# Redesigning a minibinder, step by step

The target is a small CPxCG-related zinc finger protein from Alphaproteobacteria.

Target sequence: MADAGKFGSCCDGLKDALAGEDFEPLIAVDEDGVLYMSVGLLDTEKDDEPNMVDHPVFFCPFCGTKLQTPEDVDAKTAHS

Starting binder: HNFKKYFRGRKAKKKKSREKLIDLMVALYKKMLEKGGGFKKSTKVIKKEFEKLSNEEILKITLKLIEEGYKLANQ

Predicted complex (target, then binder):
Amino acid sequence: MADAGKFGSCCDGLKDALAGEDFEPLIAVDEDGVLYMSVGLLDTEKDDEPNMVDHPVFFCPFCGTKLQTPEDVDAKTAHS
Amino acid sequence: HNFKKYFRGRKAKKKKSREKLIDLMVALYKKMLEKGGGFKKSTKVIKKEFEKLSNEEILKITLKLIEEGYKLANQ
Repeated sequence: MADAGKFGSCCDGLKDALAGEDFEPLIAVDEDGVLYMSVGLLDTEKDDEPNMVDHPVFFCPFCGTKLQTPEDVDAKTAHS
Repeated sequence: HNFKKYFRGRKAKKKKSREKLIDLMVALYKKMLEKGGGFKKSTKVIKKEFEKLSNEEILKITLKLIEEGYKLANQ
């Protein structure tokens, strides 16, 4: 559901990942405009599906193009 | 930079979430090996190695890859 318009022009790898046909996108732009990628899982206490752990993407993992900086992410996610 | 502070949790929707994450990690790791100038391992072998890891171990590996990638890009 995330708007990927700003990201996905650097290479086919990221473009395809953002266009994803998966039931659960593992790389996507959130409501703040920050590009996140799933980087791990944390087990829950029960048999429920584990929680996903996401992290901002600073450099495209496929081609290495600079996409965001820590400062960009901090500014987009700042709130009191 | 302390990259751990950027972690965000969210609920996985499907029981296949671990499998999907492993497939993504295999694809990214394979591209990193290709950039390193070698075709060291097949996709199948890499996937088997990730499938042996706990969820915690996978997270540690991906965090380390993020930290190393940022460091290399800035040096």

All structures and binding effects here come from computation, not measurement.

## Step 1: G9V

Binder G9, in strand 1, only grazes target M52. Is the G9V variant predicted to be the better binder?

Result: Yes, it is predicted better and becomes the incumbent, the design on which further replacements are made. V9 rests against target L42 and N51. Valine suits a strand and probably covers surface that glycine leaves bare.

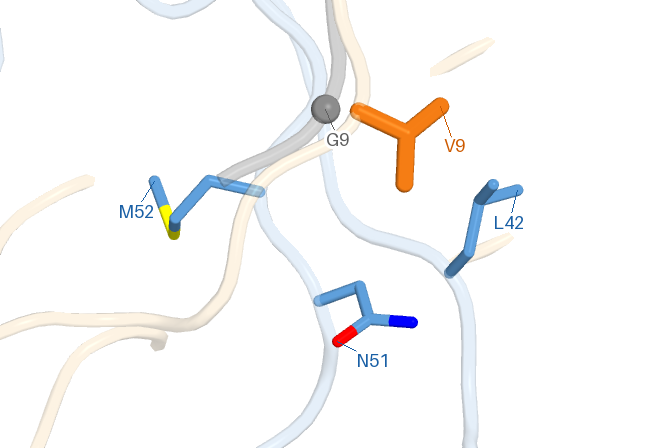
G9V with target L42, N51 and M52, showing the old side chain in gray, the new in orange and target residues in blue. Here and below, any dashes link polar atoms that lie close in one sampled model; the description keeps to bonds found in a majority of the models.

## Step 2: F7I, A12V, N55D, L59E

Binder loop residue F7 touches target V39, V53 and H55, and A12 touches M52. In helix 4, N55 hydrogen-bonds to target D43 and L59 covers V39, G40 and V53. Should we expect these replacements to improve the binder?

Result: No, expect a steep decline; the incumbent stays. No reliable complex emerges. Putting charged E59 against target valines is a plausible cause, though it is not tested alone.

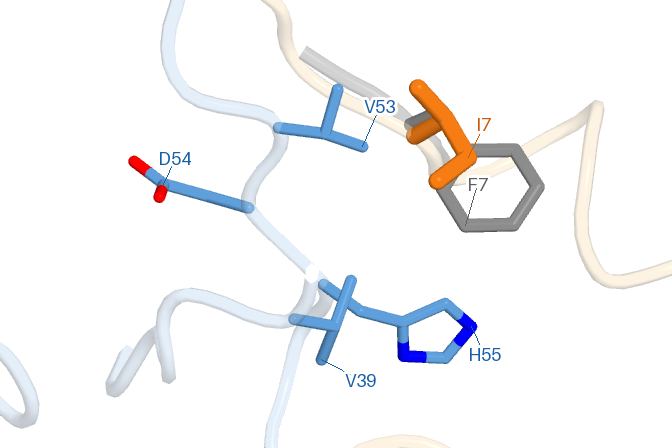
F7I with target V39, V53, D54 and H55.

## Step 3: F7H, R18Q, L28F, K35P

Binder F7 lies on target V39, V53 and H55. Along helix 2, R18 meets target L41, L28 meets M37, P61 and F62, and K35 hydrogen-bonds to the C63 backbone. Before we order this variant, does it hurt binding?

Result: Yes, predicted binding suffers, so it is dropped. H7 keeps only target V53, F28 loses F62, and P35 has no lasting contact. Reduced nonpolar contact and a helix-disrupting proline may both contribute.

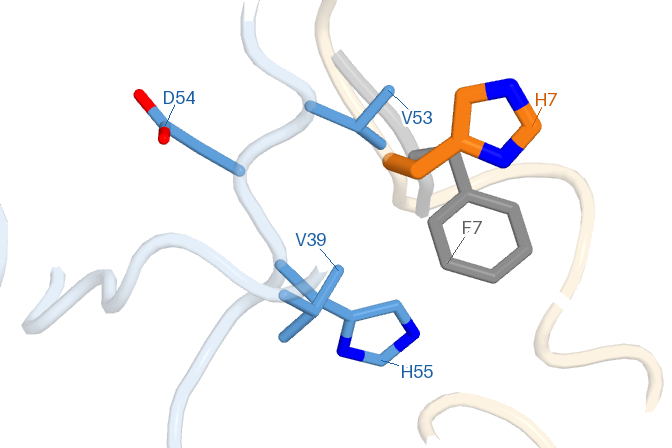
F7H with target V39, V53, D54 and H55.

## Step 4: I66V

Binder I66, in helix 4, sits against target V39 and H55. Does shortening it to valine tend to improve or spoil binding?

Result: It seems to do neither in the prediction, and I66 stays. V66 reaches the same partners, suggesting that the extra carbon is dispensable.

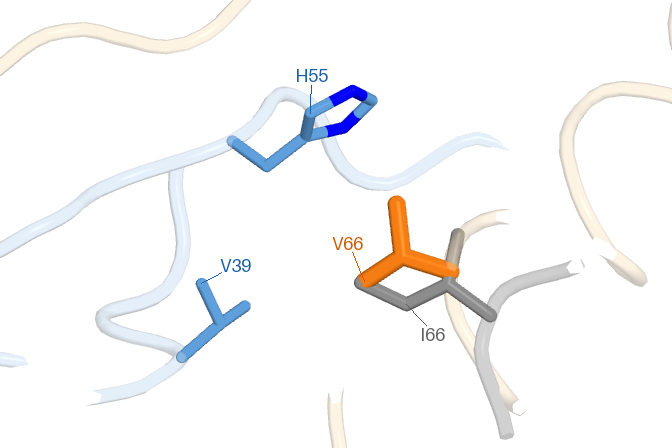
I66V with target V39 and H55.

## Step 5: L28I, Y70D

Binder L28 touches target M37, P61 and F62, while Y70, in helix 4, leans on target F58 and F59. If the incumbent acquires both replacements, which way does binding move?

Result: Probably nowhere; predicted binding stays flat, and neither is kept. I28 retains target P61 and F62, whereas D70 makes no persistent contact. The contacts do not explain why losing the ring costs so little.

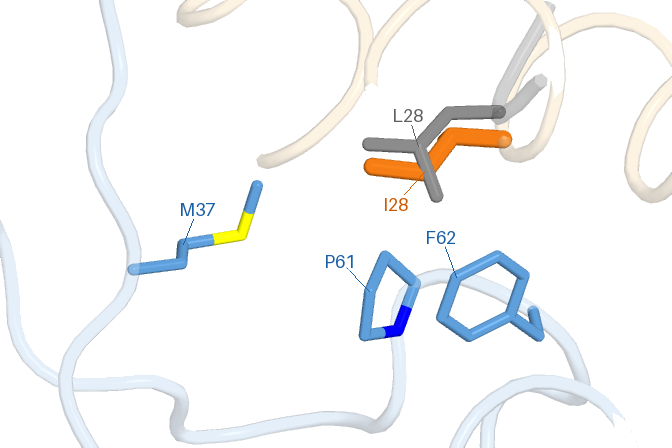
L28I with target M37, P61 and F62.

## Step 6: K13M, K14I, L24M, I66T

Binder loop residue K13 touches target P25, and K14 brushes E24 and E49. Binder L24, in helix 2, meets target F23, L26 and M37, and I66 meets V39 and H55. Would these replacements make the complex more or less stable?

Result: Less stable, as modelled, so the incumbent holds. I14 reaches target E24, but M13 leaves P25, M24 loses F23, and T66 merely skims H55. Since similarly sized valine is tolerated at 66, threonine's polarity may be part of the cost.

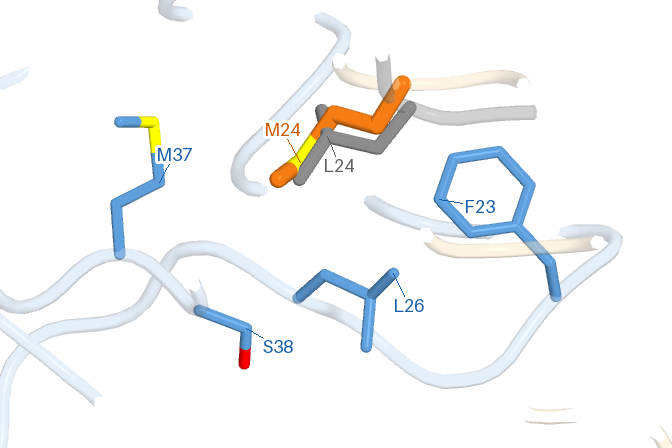
L24M with target F23, L26, M37 and S38.

## Step 7: R8A, R18Q, L28M, Y70Q

Binder R8, in strand 1, forms a salt bridge with target D30, touches Y36 and pairs backbones with D54. Binder R18 meets target L41; L28 meets M37, P61 and F62; Y70 meets F58 and F59. Is this variant predicted to bind better?

Result: No, it is predicted far worse and is discarded, with no dependable placement on the target. The other positions have changed before without such a collapse, making the loss of R8's side chain a suspect, though an unproven one.

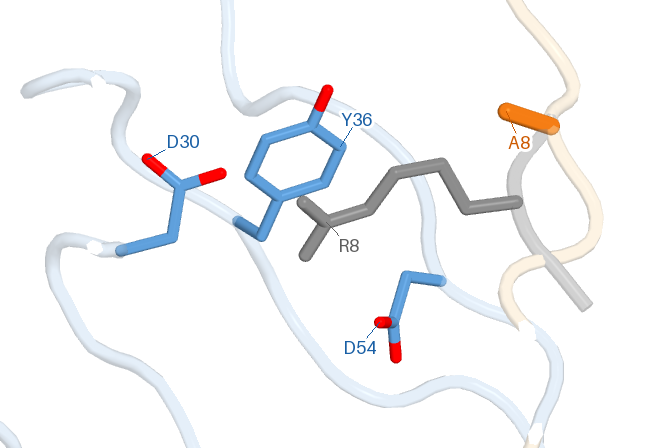
R8A with target D30, Y36 and D54.

## Step 8: A12N

Binder A12, in the loop after strand 1, touches target M52. If we introduce asparagine, should we expect improvement?

Result: No, expect no meaningful change; A12 stays. N12 keeps target M52 and hydrogen-bonds to the P50 backbone, while binder K35 loses its bond to target C63. The new bond may simply replace one made with water.

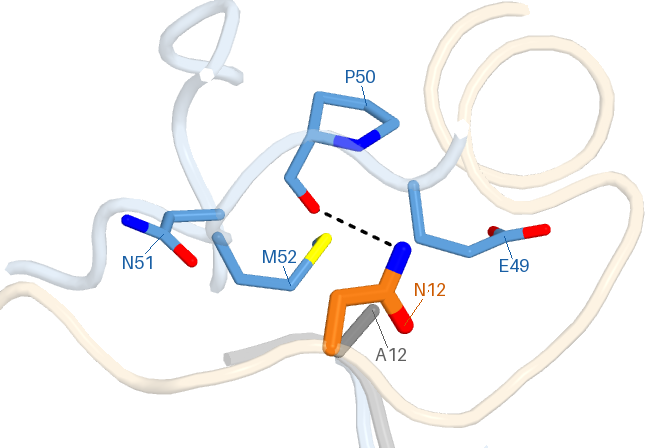
A12N with target E49, P50, N51 and M52.

## Step 9: K13I

Binder loop residue K13 rests on target P25. Before K13I goes on an order sheet, does it hurt binding?

Result: No, it is predicted to be essentially neutral, and is not adopted. I13 only brushes target E24, and binder K5 loses a salt bridge to target D74. Neither that bridge nor the K13 contact appears essential.

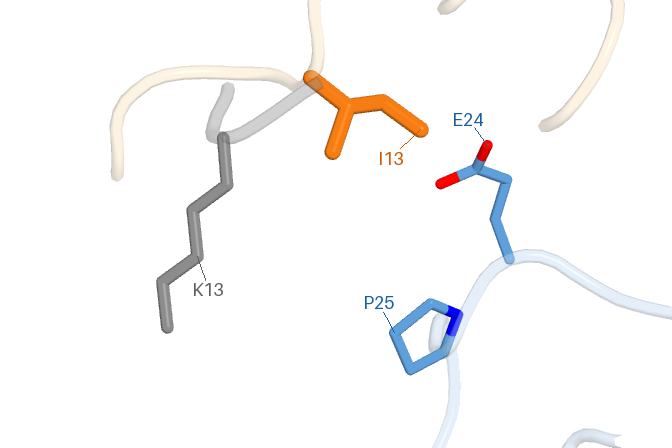
K13I with target E24 and P25.

## Step 10: A12Y, I58Y

Binder A12 touches target M52, and I58, in helix 4, grazes target V39. Do tyrosines here tend to improve or spoil binding?

Result: They are predicted to spoil it, and are dropped. Y12 adds target P25 and Y58 reaches G40, but binder K16 and S17 lose hydrogen bonds to target E49. The bulky rings may disturb the surrounding fit.

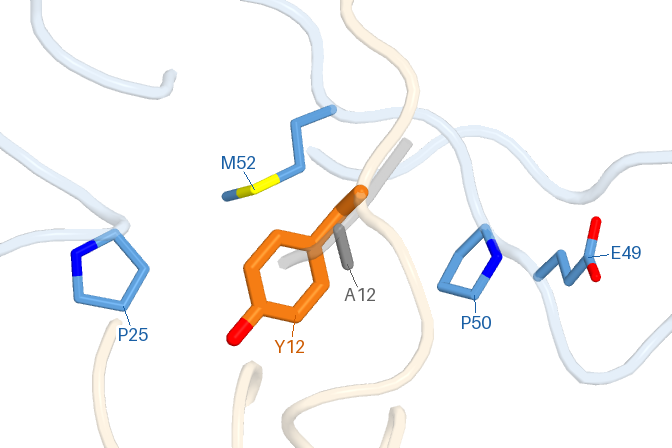
A12Y with target P25, E49, P50 and M52.

## Step 11: H1N, F7I, L63D, I66F

The binder's terminal H1 touches target P70. Binder F7 and I66 share target V39 and H55, while L63, in helix 4, has no lasting target contact. With these replacements, which direction would binding move?

Result: Sharply downward, the prediction says, leaving the incumbent in place. No trustworthy bound arrangement appears. D63 might destabilize the binder's fold, or I7 and F66 might fit their shared patch poorly.

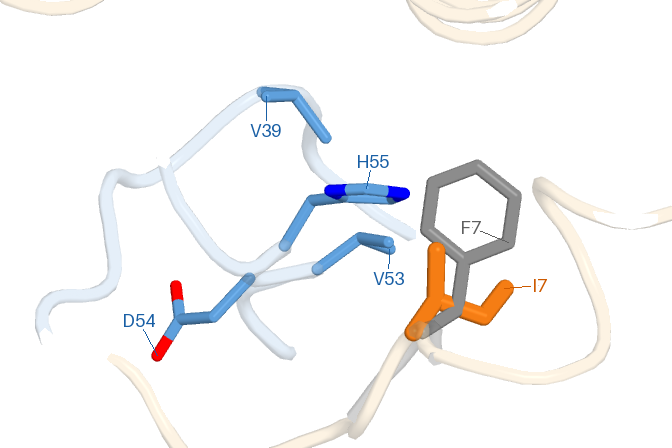
F7I with target V39, V53, D54 and H55.

## Step 12: K5Y, F7L, K20D, D23E

Binder K5, in helix 1, pairs with target D74, and F7 covers V39, V53 and H55. In helix 2, K20 and D23 skim target L26 and F23, respectively. Would the altered complex be more or less stable?

Result: About equally stable, as computed, so nothing carries forward. Y5 meets target H55, L7 retains V53 and H55, and D20 and E23 remain peripheral. Leucine apparently preserves enough of the ring's nonpolar contact in this combination.

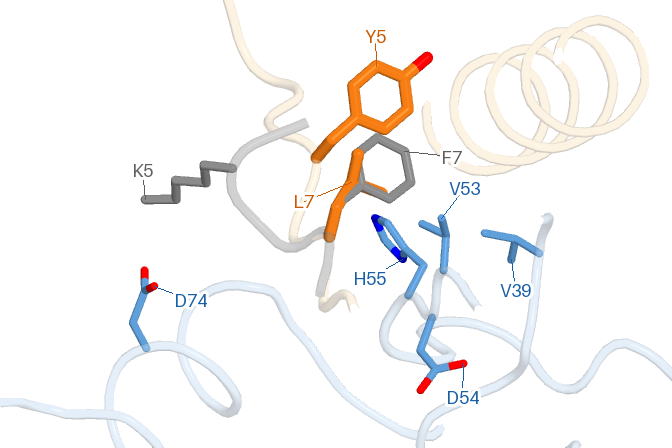
F7L and K5Y with target V39, V53, D54, H55 and D74.

## Step 13: A12N, L28A, I66V, G69D

Binder A12 touches target M52; L28 touches M37, P61 and F62; I66 touches V39 and H55. Binder G69, in helix 4, has no regular target partner. Is this variant predicted to be the better binder?

Result: Yes, predicted better, and all four replacements enter the incumbent. D69 lies against target F58 and F59 and hydrogen-bonds to their backbone. N12 bonds to the target P50 backbone, A28 keeps P61 and F62, and V66 keeps its partners.

A12N and I66V are each neutral alone, which points toward G69D, L28A or a combined effect. D69 is an attractive explanation, because a carboxylate readily accepts hydrogen bonds from backbone amides.

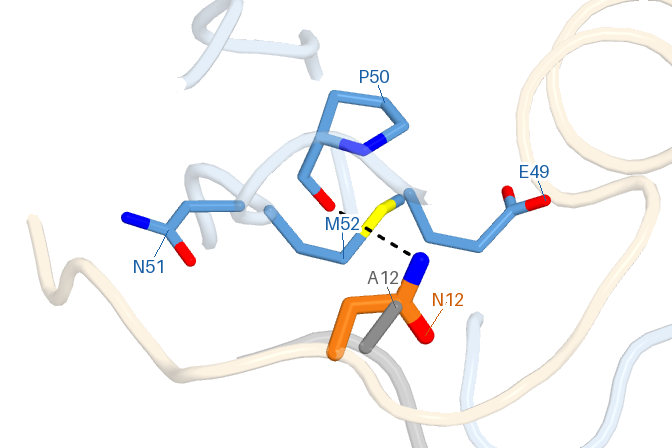
A12N with target E49, P50, N51 and M52.

## Step 14: Y6N, R10K, K14Q, A73Q

Binder Y6, in helix 1, nestles among target H55, P56, P70 and V73 and hydrogen-bonds to D74. Binder strand residue R10 bonds to target S38, M52 and D54. Binder K14 pairs with target E24, and A73, in helix 4, touches F58 and F59. Should we expect improvement from replacing them?

Result: No, expect a large decline; the incumbent stands. The binder finds no convincing position. Asparagine probably cannot fill tyrosine's space, and lysine may not reproduce arginine's hydrogen bonds, but their effects cannot be separated.

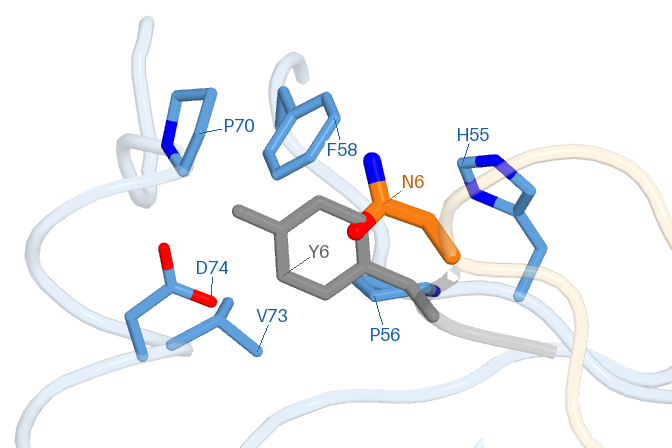
Y6N with target H55, P56, F58, P70, V73 and D74.

## Step 15: D23E, E51A, N55D, D69I

Binder D23 grazes target F23, and E51, in helix 3, has no lasting target contact. Binder N55 hydrogen-bonds to target D43, and D69 to the F58 and F59 backbone. Before ordering, should we worry that these replacements hurt binding?

Result: Yes, predicted binding suffers badly, and they are rejected. The binder shifts on the target. D55 bonds to the target D43 backbone but sits near its negative charge, while I69 touches P61 and loses the backbone bonds. Repulsion and lost hydrogen bonding probably both matter.

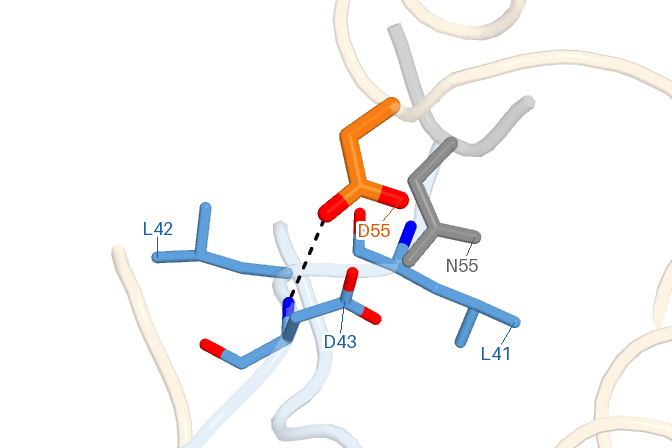
N55D with target L41, L42 and D43, the old binder overlaid on the new pose.

## Step 16: F3Y, R10F, S17Q, L21W

Binder F3, in helix 1, bonds through its backbone to target H55, and R10's side chain engages S38 and D54. In helix 2, S17 skims target L41, E49 and M52, while L21 covers S38 through L41. Does this set tend to improve or spoil binding?

Result: It tends to spoil predicted binding, and is set aside. Y3 keeps its bond, and Q17 and W21 add bonds to the target backbone at E24 and S38. However, F10 loses arginine's hydrogen bond to target S38 and salt bridge to D54, which may outweigh those gains.

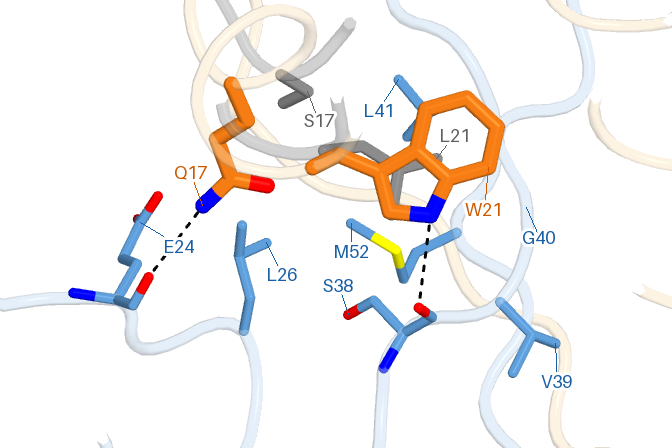
L21W and S17Q with target E24, L26, S38, V39, G40, L41 and M52.

## Step 17: R10Q, L24V, M25L, Y29T

Binder R10 engages target S38, M52 and D54. In helix 2, L24, M25 and Y29 all touch target M37, with L24 also reaching F23 and L26, and Y29 reaching P61. If the incumbent acquires these replacements, where does binding go?

Result: Downward, by prediction, so none is kept. Q10 retains only backbone pairing with target M52, V24 loses L26, and L25 and T29 disengage. Lost charge and thinner nonpolar packing are both plausible causes.

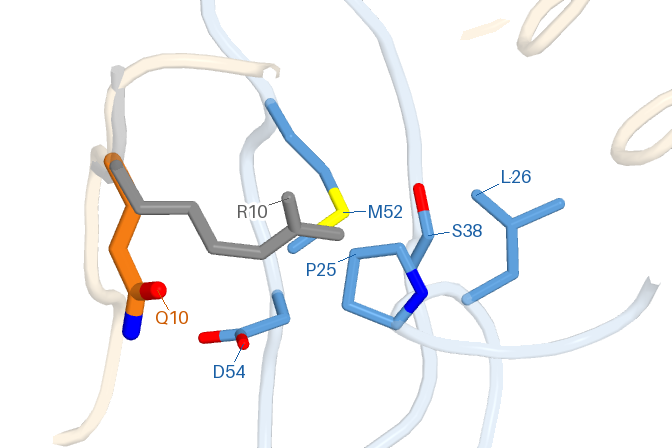
R10Q with target P25, L26, S38, M52 and D54.

## Step 18: S17T, A27I

In binder helix 2, S17 lightly brushes target L41, E49 and M52, and A27 just reaches target F62. With threonine and isoleucine here, would the complex be more or less stable?

Result: Far more stable, as predicted, and both join the incumbent. T17 settles against target L41, and I27 against F23 and F62. Binder K20 also gains contact with target D22 and F23 and a bond to the E21 backbone. The larger, branched side chains probably fill gaps along the helix, though neither can take sole credit.

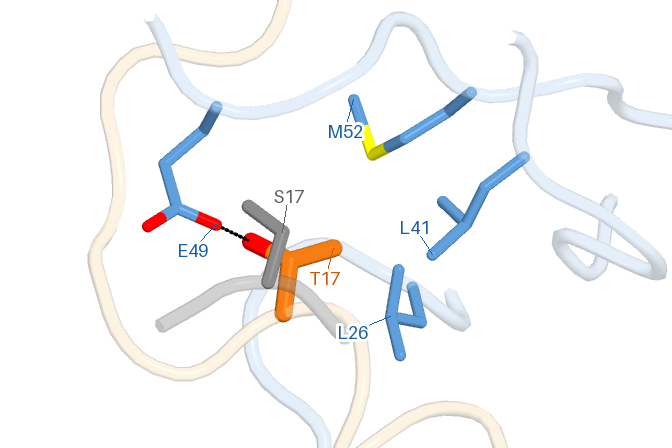
S17T with target L26, L41, E49 and M52.

## The design with G9V, A12N, S17T, A27I, L28A, I66V and G69D

The best design overall comes from step 18 and is predicted to bind far better than the starting binder.

Final binder: HNFKKYFRVRKNKKKKTREKLIDLMVIAYKKMLEKGGGFKKSTKVIKKEFEKLSNEEILKITLKLVEEDYKLANQ

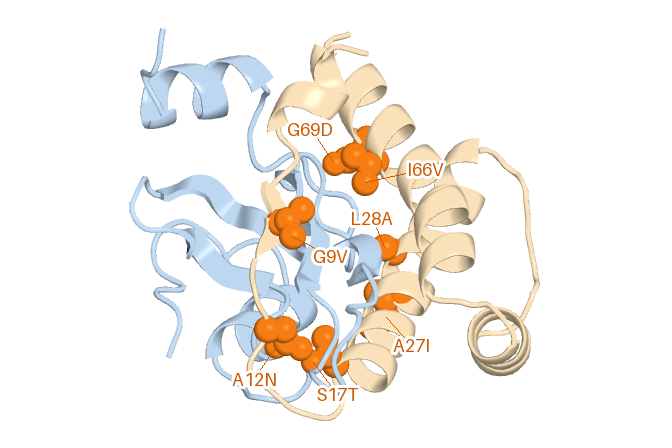
The whole final complex, with the target pale blue, the binder pale orange and side chains that differ from the start as orange spheres.

## What this target wants from a binder

The predictions favor a binder strand paired with target M52 and D54. It carries valine at 9, the only replacement predicted to help alone, between arginines at 8 and 10 that complement target D30 and D54. Nearby, they favor tyrosine at binder position 6 and a nonpolar phenylalanine, or perhaps leucine, at 7.

On the helices, they favor nonpolar binder residues at 21, 24, 25, 27, 59 and 66, covering target F23, M37, V39, L41 and F62, with threonine at 17. Polar groups fit where they have partners: binder N55 at target D43, and binder D69 at the backbone of target F58 and F59. Binder position 28 can be small.

The predictions disfavor acids at binder positions 55 and 59, proline in helix 2, tyrosines together at 12 and 58, and giving up Y6, R8 or R10. These warnings come from grouped replacements, so each individual cause remains an inference.